# Designing a minibinder for Cloacibacillus PncC

The target is the nicotinamide-nucleotide amidohydrolase PncC from Cloacibacillus.

Target sequence: MTGKLDVLAAGVIKNFRDRGLSLSLAESCTGGMISAALTGIPGASDIFWGSAVTYINSAKENILGVSPSTLEKHGAVSEECAREMAEGSRRIYGADIAMSVTGIAGPGGGSDEKPVGTVWFGFSSEKGTEAFCCRFDGGRDDIRRRTTERVLSCLIEKCAAAEGRGGVLK

Starting binder: HHEHEYEYTAEELARELRILLIVAVELMELAEKAEEEGDPEAQEEYEEFLEEAEEMIDELEERRNQ

Predicted starting complex, target first:
């Protein structure tokens, strides 16, 4: 599966280079895996500006500017937090696009409403901010890997769709 | 290599195939450029990534045709 991350990361770098776009990240449950996948590919510095690994709530507030009320009302694993993490990263790094992840990799920390494997993704660009949620099966390593794959795939899909050409592949 | 048994919805499978097809085209372009520029190490690396992408595409297409 490391081969899949390499394939996807190379795709992100080419897509962003071809379009003159820059990227930053905000990671939590992945602990830097997404950043590592990108930086493992030669030429990553052409498009990747950096990442904040904001593992605890105070880091999300202090580094990315996530609102304390968001964390109190909705928790770190939430649509609202994922949006604010992505916006914070984009602002701080000055990137064209930022993505964030915040989730429950397990084995503990889940609930009935937010079971282990729940991950929120934020996507921020000059056009605004979007968020979506996935629920991944498997253990901690599977959840972290699947989260990483989904960020890389989303970046490829979003950039291709913005050009209009990738969107016709459906 | 080991593929986990993941249950794909038709929509998820289509998304994965779409992404891999985009990347496969991009890898072919990178390998072609590396060859034209006389960089065989880069060419070989991109061709290895392309082979892996093609294997993943074949596996997902097989699942879709079930």
């Amino acid at each position: 599966m490391t081969g899949k991350l390499d394939v996807l990361a190379a795709g992100v770098i080419k897509n962003f280079r071809d379009r003159g776009l820059s990227l930053s990240l905000a990671e939590s449950c992945t602990g830097g895996m997404i950043s590592a996948a990108l930086t493992g590919i030669p030429g990553a510095s052409d498009i990747f500006w950096g990442s904040a690994v904001t593992y605890i709530n105070s880091a999300k507030e202090n580094i990315l500017g996530v609102s304390p009320s968001t964390l109190e009302k909705h928790g770190a694993v939430s649509e609202e937090c994922a949006r604010e993490m992505a916006e914070g990263s984009r602002r701080i790094y000055g990137a064209d696009i930022a993505m964030s992840v915040t989730g429950i990799a397990g084995p503990g920390g889940g609930s009935d409403e937010k079971p282990v494997g729940t991950v929120w993704f934020g996507f921020s660009s000059e056009k605004g901010t979007e968020a979506f949620c996935c629920r991944f099966d498997g253990g901690r390593d599977d959840i972290r890997r699947r989260t990483t794959e989904r960020v890389l795939s989303c970046l490829i899909e979003k950039c291709a769709a913005a050009e209009g050409r990738g969107g016709v592949l459906k | 290599h080991h593929e986990h048994e993941y249950e794909y919805t038709a929509e998820e499978l289509a998304r994965e195939l779409r992404i891999l097809l985009i990347v496969a085209v991009e890898l072919m372009e990178l390998a072609e450029k590396a060859e034209e520029e006389g960089d065989p190490e880069a060419q070989e690396e991109y061709e290895e990534f392309l082979e892996e992408a093609e294997e993943m595409i074949d596996e997902l297409e097989e699942r879709r045709n079930q």

All structures and outcomes here are computed predictions, plausible but unverified by experiment.

## 1. E29->F/E52->S

Does E29->F/E52->S compromise recognition of the target? No, predicted recognition is about the same, so the starting design remains the parent. In the binder's first helix, F29 trades a salt bridge with target K14 for packing against it, and removes a negative charge near target D18. In the second helix, S52 only grazes target G3 and V7, where glutamate rested. The pose shifts, and gains and losses may cancel.

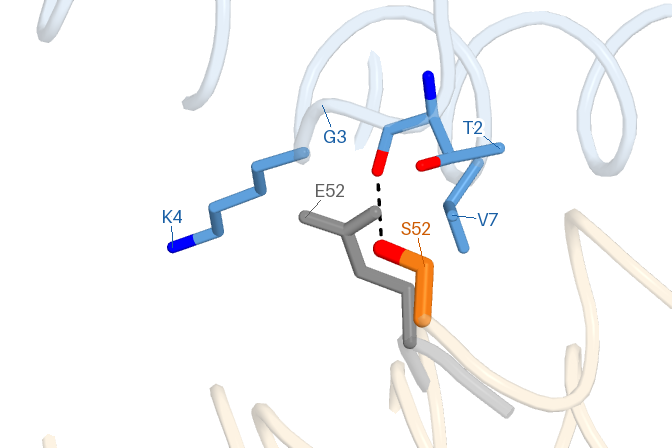
E52->S beside target T2, G3, K4 and V7, with the old side chain gray, the new one orange and target residues blue. Only one of the repeated predictions is pictured each time, with dashes for its possible hydrogen bonds; the text goes by what most predictions agree on, which may be fewer bonds.

## 2. E45->L/A53->Y

How does the E45->L/A53->Y variant bind compared with the parent? More weakly, the model predicts, and no reliable pose emerges. Both positions lie in the second helix, where E45 brushed target P42 and A53 brushed target V7. Tyrosine may be too bulky there, but either mutation could be responsible.

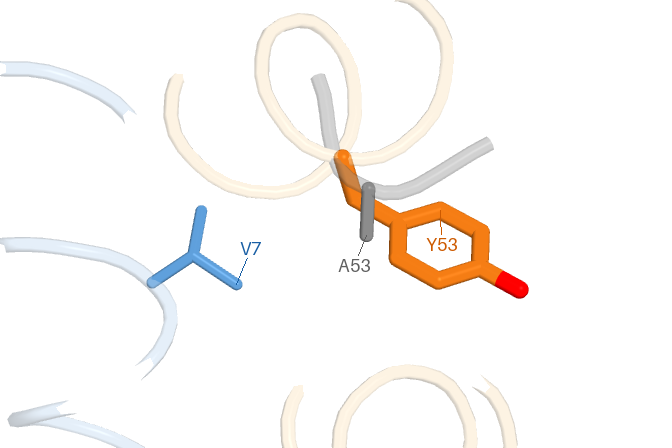
A53->Y beside target V7.

## 3. V23->N

What's the verdict on V23->N? Very unfavorable: much weaker predicted binding. The binder's valine sat against target V7, G11 and I156, and with asparagine the complex has no dependable pose. This nonpolar patch probably offers a buried amide little to hydrogen-bond with.

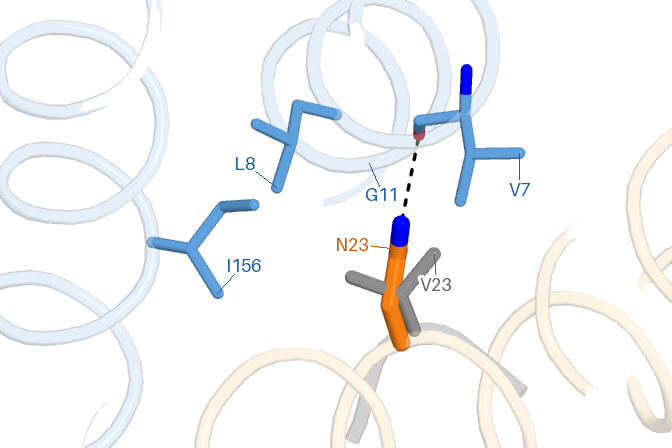
V23->N among target V7, L8, G11 and I156.

## 4. I22->H

Is I22->H worth making? Not for binding; little change is expected. The isoleucine leaned on target A160, whereas histidine only skims target N15 and I156. The pose shifts, and binder R15 gains a hydrogen bond to target S153 and a salt bridge to E157, perhaps offsetting the lost packing.

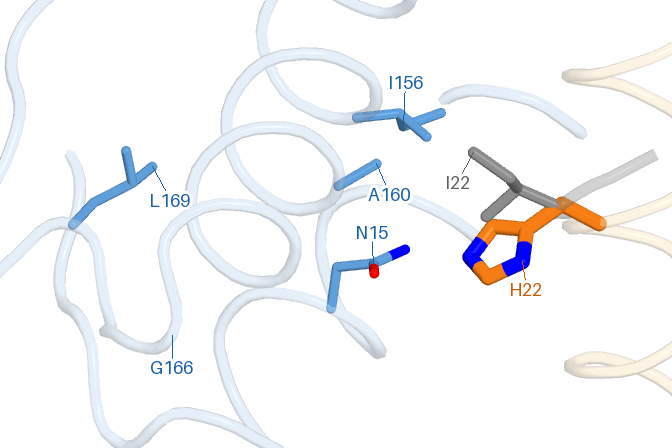
I22->H with target N15, I156, A160, G166 and L169.

## 5. Y6->F

How does Y6->F change affinity? It probably leaves it unchanged, according to the model. Either ring at this binder loop position lies against target R146, so the hydroxyl seems dispensable. Binder R15 again picks up a salt bridge with target E157, without evident benefit.

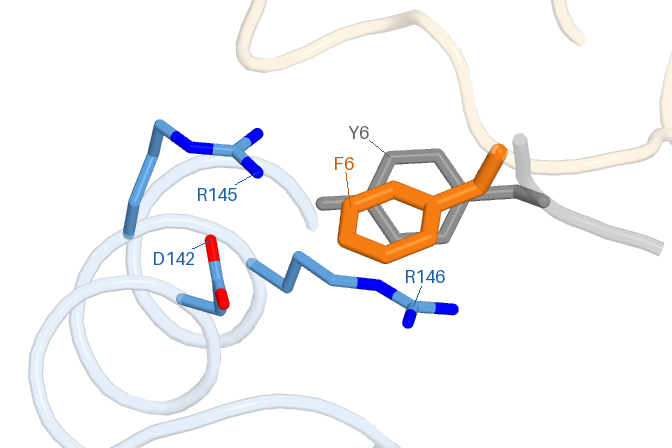
Y6->F near target D142, R145 and R146.

## 6. E26->A

Does E26->A compromise recognition? No, predicted recognition improves, and this variant becomes the parent. Alanine keeps the first helix's contact with target K14 but gives up a hydrogen bond to target N15. The pose shifts: binder R15 pairs with target E157, while binder Y6 leaves target R146 and binder F49 leaves target A10. A small, helix-friendly side chain may let the helix settle better, though the contacts alone don't explain the gain.

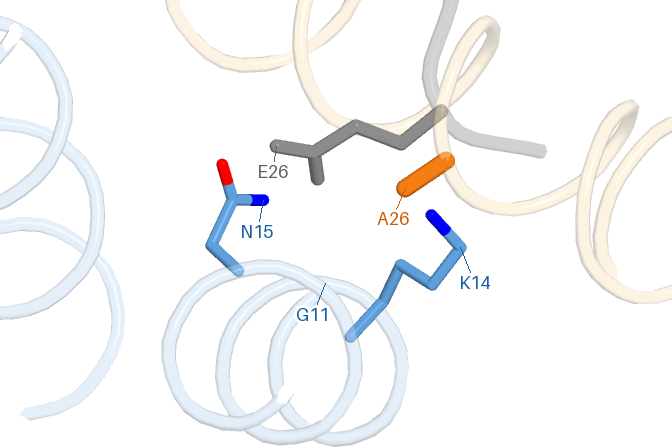
E26->A beside target G11, K14 and N15.

## 7. F49->R

How does F49->R bind relative to the parent? It is predicted to bind more weakly. The phenylalanine in the second helix covered target D6 and I41. Arginine forms a salt bridge with D6 and touches target V7, but loses I41. An exposed charge pair is apparently a poor substitute for aromatic packing.

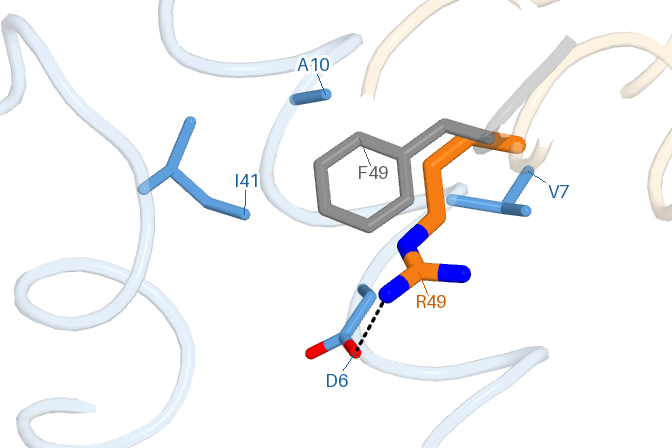
F49->R with target D6, V7, A10 and I41.

## 8. Y6->E

What's the verdict on Y6->E? Indifferent: no real change in predicted binding. In the parent this loop tyrosine has no lasting contact with the target, and glutamate finds none either. Elsewhere, binder R15 meets target R150 and binder F49 regains target A10, to little effect.

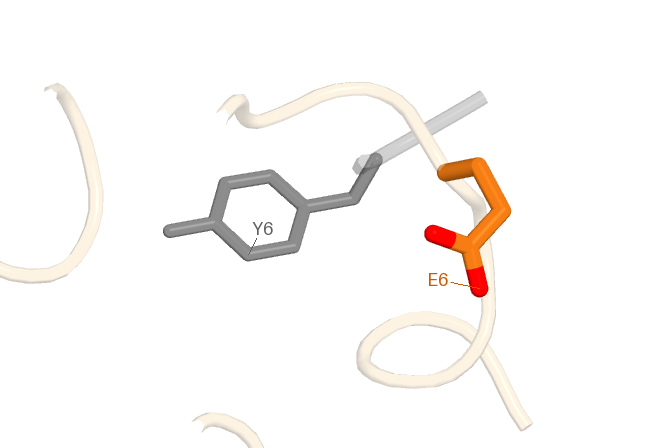
Y6->E, with the old binder laid onto the new pose and no target residue close enough to draw.

## 9. E29->P

Is E29->P worth making? Probably not; binding is predicted to fall sharply, with no convincing pose. The binder loses its salt bridge to target K14, but so did the phenylalanine variant, which held its ground. The likelier culprit is proline itself, which lacks a backbone NH and tends to break helices.

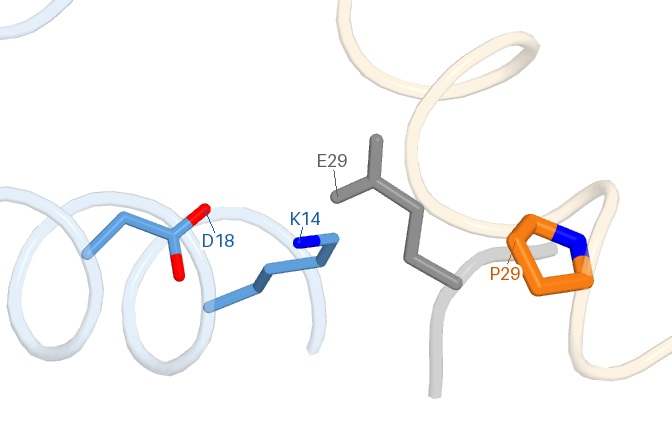
E29->P near target K14 and D18.

## 10. H4->I/E29->T

How does H4->I/E29->T change affinity? The prediction is that it lowers it. In the binder's loop, H4 touched target D137, which isoleucine does not. T29 still contacts target K14 but cannot form the salt bridge, and the pose shifts. Threonine is also a poorer helix former than glutamate or phenylalanine, though the two mutations' effects can't be separated.

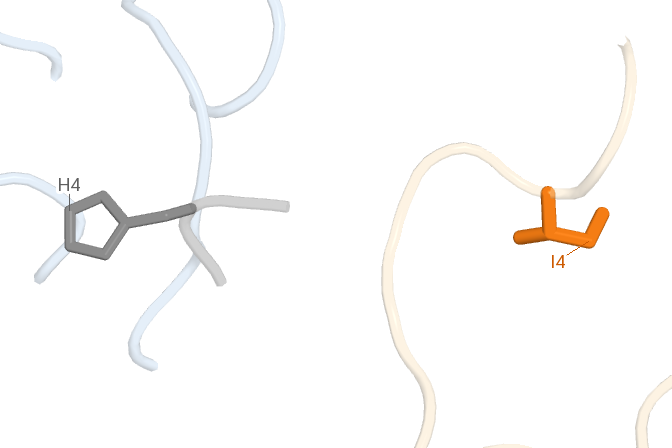
H4->I, with the old binder laid onto the new pose and no target residue within drawing range.

## 11. H4->N/I19->T

Does H4->N/I19->T compromise recognition? Yes, predicted recognition suffers. Binder N4 also lets go of target D137. In the first helix, I19 nestled against target S153, I156 and E157; threonine keeps the first two contacts and hydrogen-bonds to E157. That bond may not repay the lost hydrophobic bulk, although the loop change could contribute.

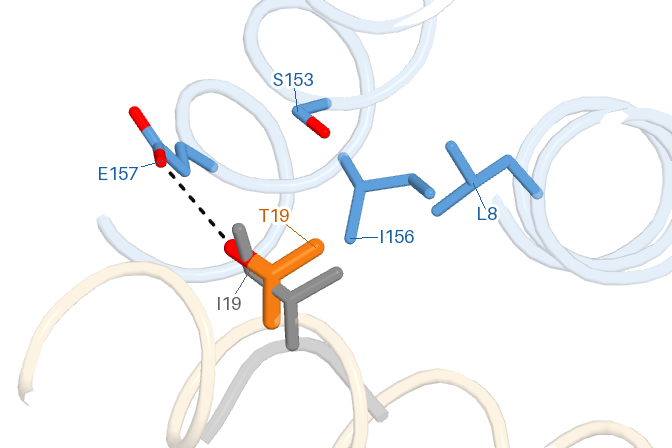
I19->T among target L8, S153, I156 and E157.

## 12. Y46->F

How does Y46->F bind compared with the parent? It is predicted to bind more tightly, and becomes the new parent. The tyrosine in the second helix hardly reached target P42, whereas phenylalanine settles against both I41 and P42. Without a hydroxyl to keep solvated, the ring can presumably sit closer to this nonpolar target loop.

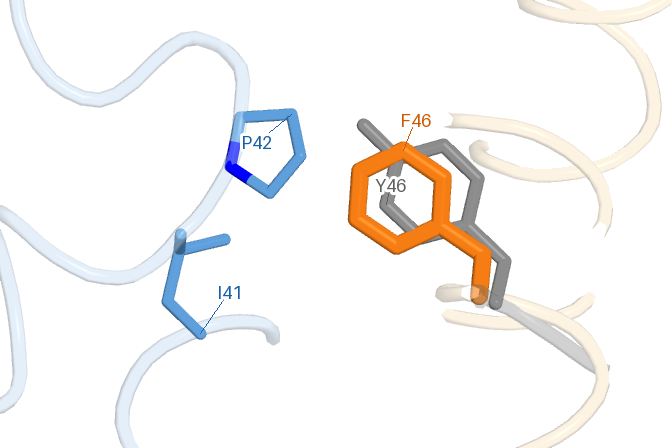
Y46->F beside target I41 and P42.

## 13. I19->H

What's the verdict on I19->H? Strongly unfavorable: far weaker predicted binding. Histidine touches target S153, I156 and E157, just as isoleucine did, and adds a hydrogen bond to E157, so the contacts alone don't explain the drop. Together with the threonine variant, it suggests that this site prefers an aliphatic side chain to a polar one.

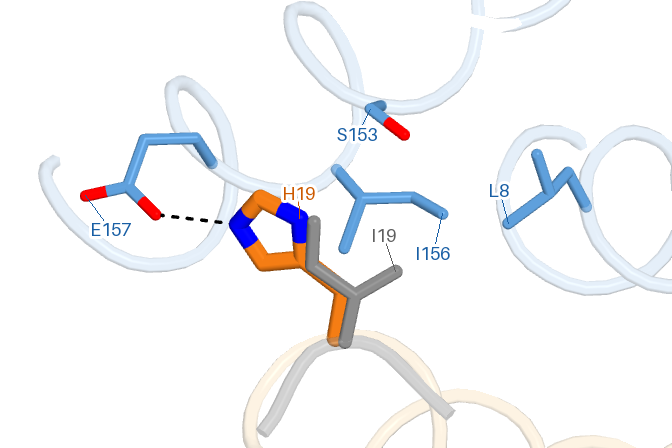
I19->H among target L8, S153, I156 and E157.

## 14. H4->D/K33->E

Is H4->D/K33->E worth making? Probably, yes. A gain in binding is predicted, and both mutations carry forward. Binder position 4 has no persistent target contact in either this parent or the variant. In the first helix, K33 had none either, but glutamate forms salt bridges with target K14 and R17. Matching this positive patch is the natural explanation, although the charge reversal isn't tested alone.

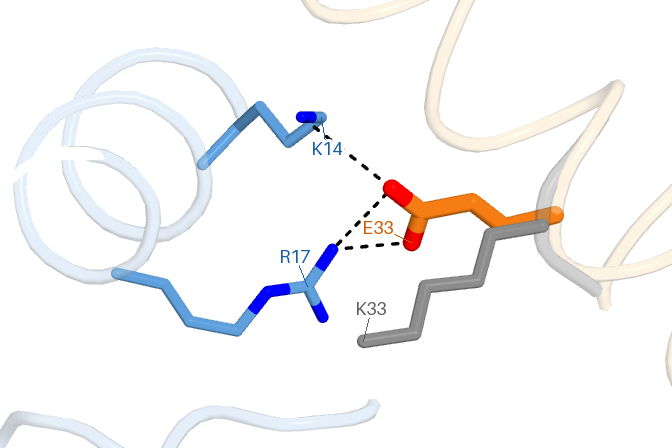
K33->E beside target K14 and R17.

## 15. E16->W/A53->I

How does E16->W/A53->I change affinity? It is expected to lower it. Binder W16 spreads across target K4, L8, E149 and S153 but sacrifices glutamate's salt bridge with K4. Binder I53 contacts target V7, as alanine already did. The lost charge pair or crowding at either site could outweigh the added contact.

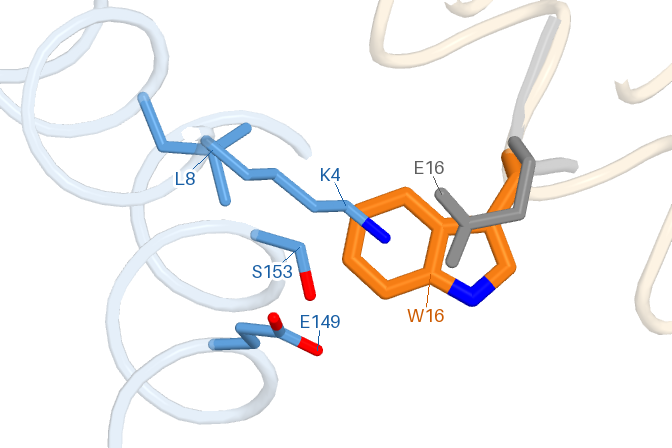
E16->W with target K4, L8, E149 and S153.

## 16. V23->A/A42->T

Does V23->A/A42->T compromise recognition? No, predicted recognition improves, and both mutations are kept. Binder A23 retains target V7 and releases G11, while binder L27 now reaches target V7 and A10. In the second helix, T42 touches target P42, where alanine made no steady contact. Unlike asparagine, alanine keeps position 23 nonpolar, and its size may allow a closer fit, but neither mutation can claim sole credit.

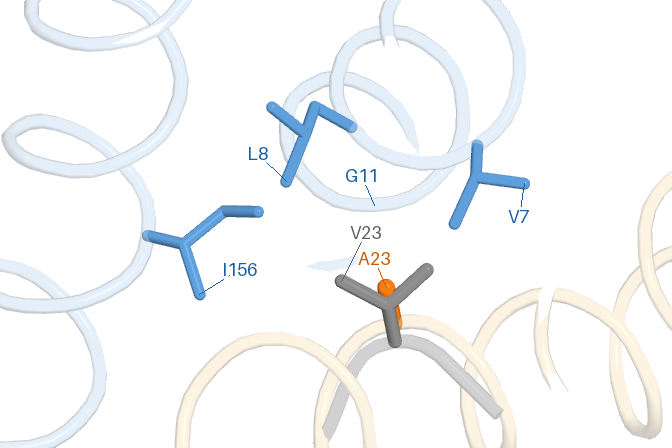
V23->A among target V7, L8, G11 and I156.

## What this target wants

The best design carries H4->D/V23->A/E26->A/K33->E/A42->T/Y46->F and is predicted to bind far better than the starting design, with a confidently modelled interface.

Final binder: HHEDEYEYTAEELARELRILLIAAVALMELAEEAEEEGDPETQEEFEEFLEEAEEMIDELEERRNQ

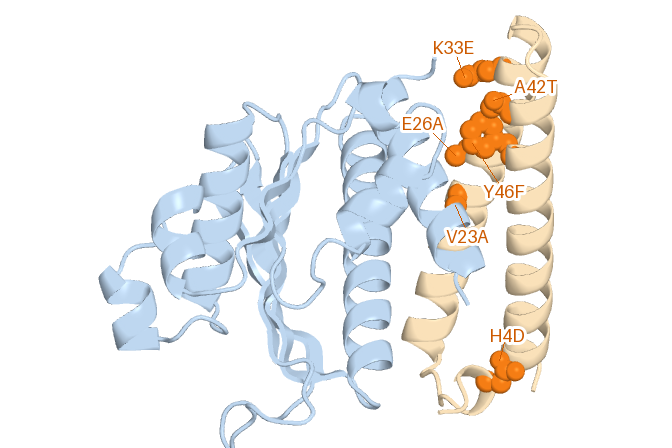
The final complex, with the target pale blue, the binder pale orange and side chains that differ from the start as orange spheres.

The predictions favor a nonpolar center on the binder's first helix: isoleucine at 19 against target S153 and I156, small side chains at 23 and 26 facing target V7 and K14, and leucines at 27 and 30 over target A10. On the second helix, they favor phenylalanines at 46 and 49 against the target's I41/P42 loop, with binder T42 alongside and binder A53 and M56 meeting target V7.

Complementary charges surround that center in the model. Binder E16 pairs with target K4, binder R15 and R18 with target E157, and binder E29 and E33 with target K14, with E33 also reaching target R17. Binder position 6 appears tolerant, and 22 accepts histidine.

The predictions argue against polar side chains at binder positions 19 and 23, arginine at 49, proline at 29 and, less certainly, extra bulk at 16 or 53. A new hydrogen bond or salt bridge seems a poor trade here when it costs good hydrophobic packing.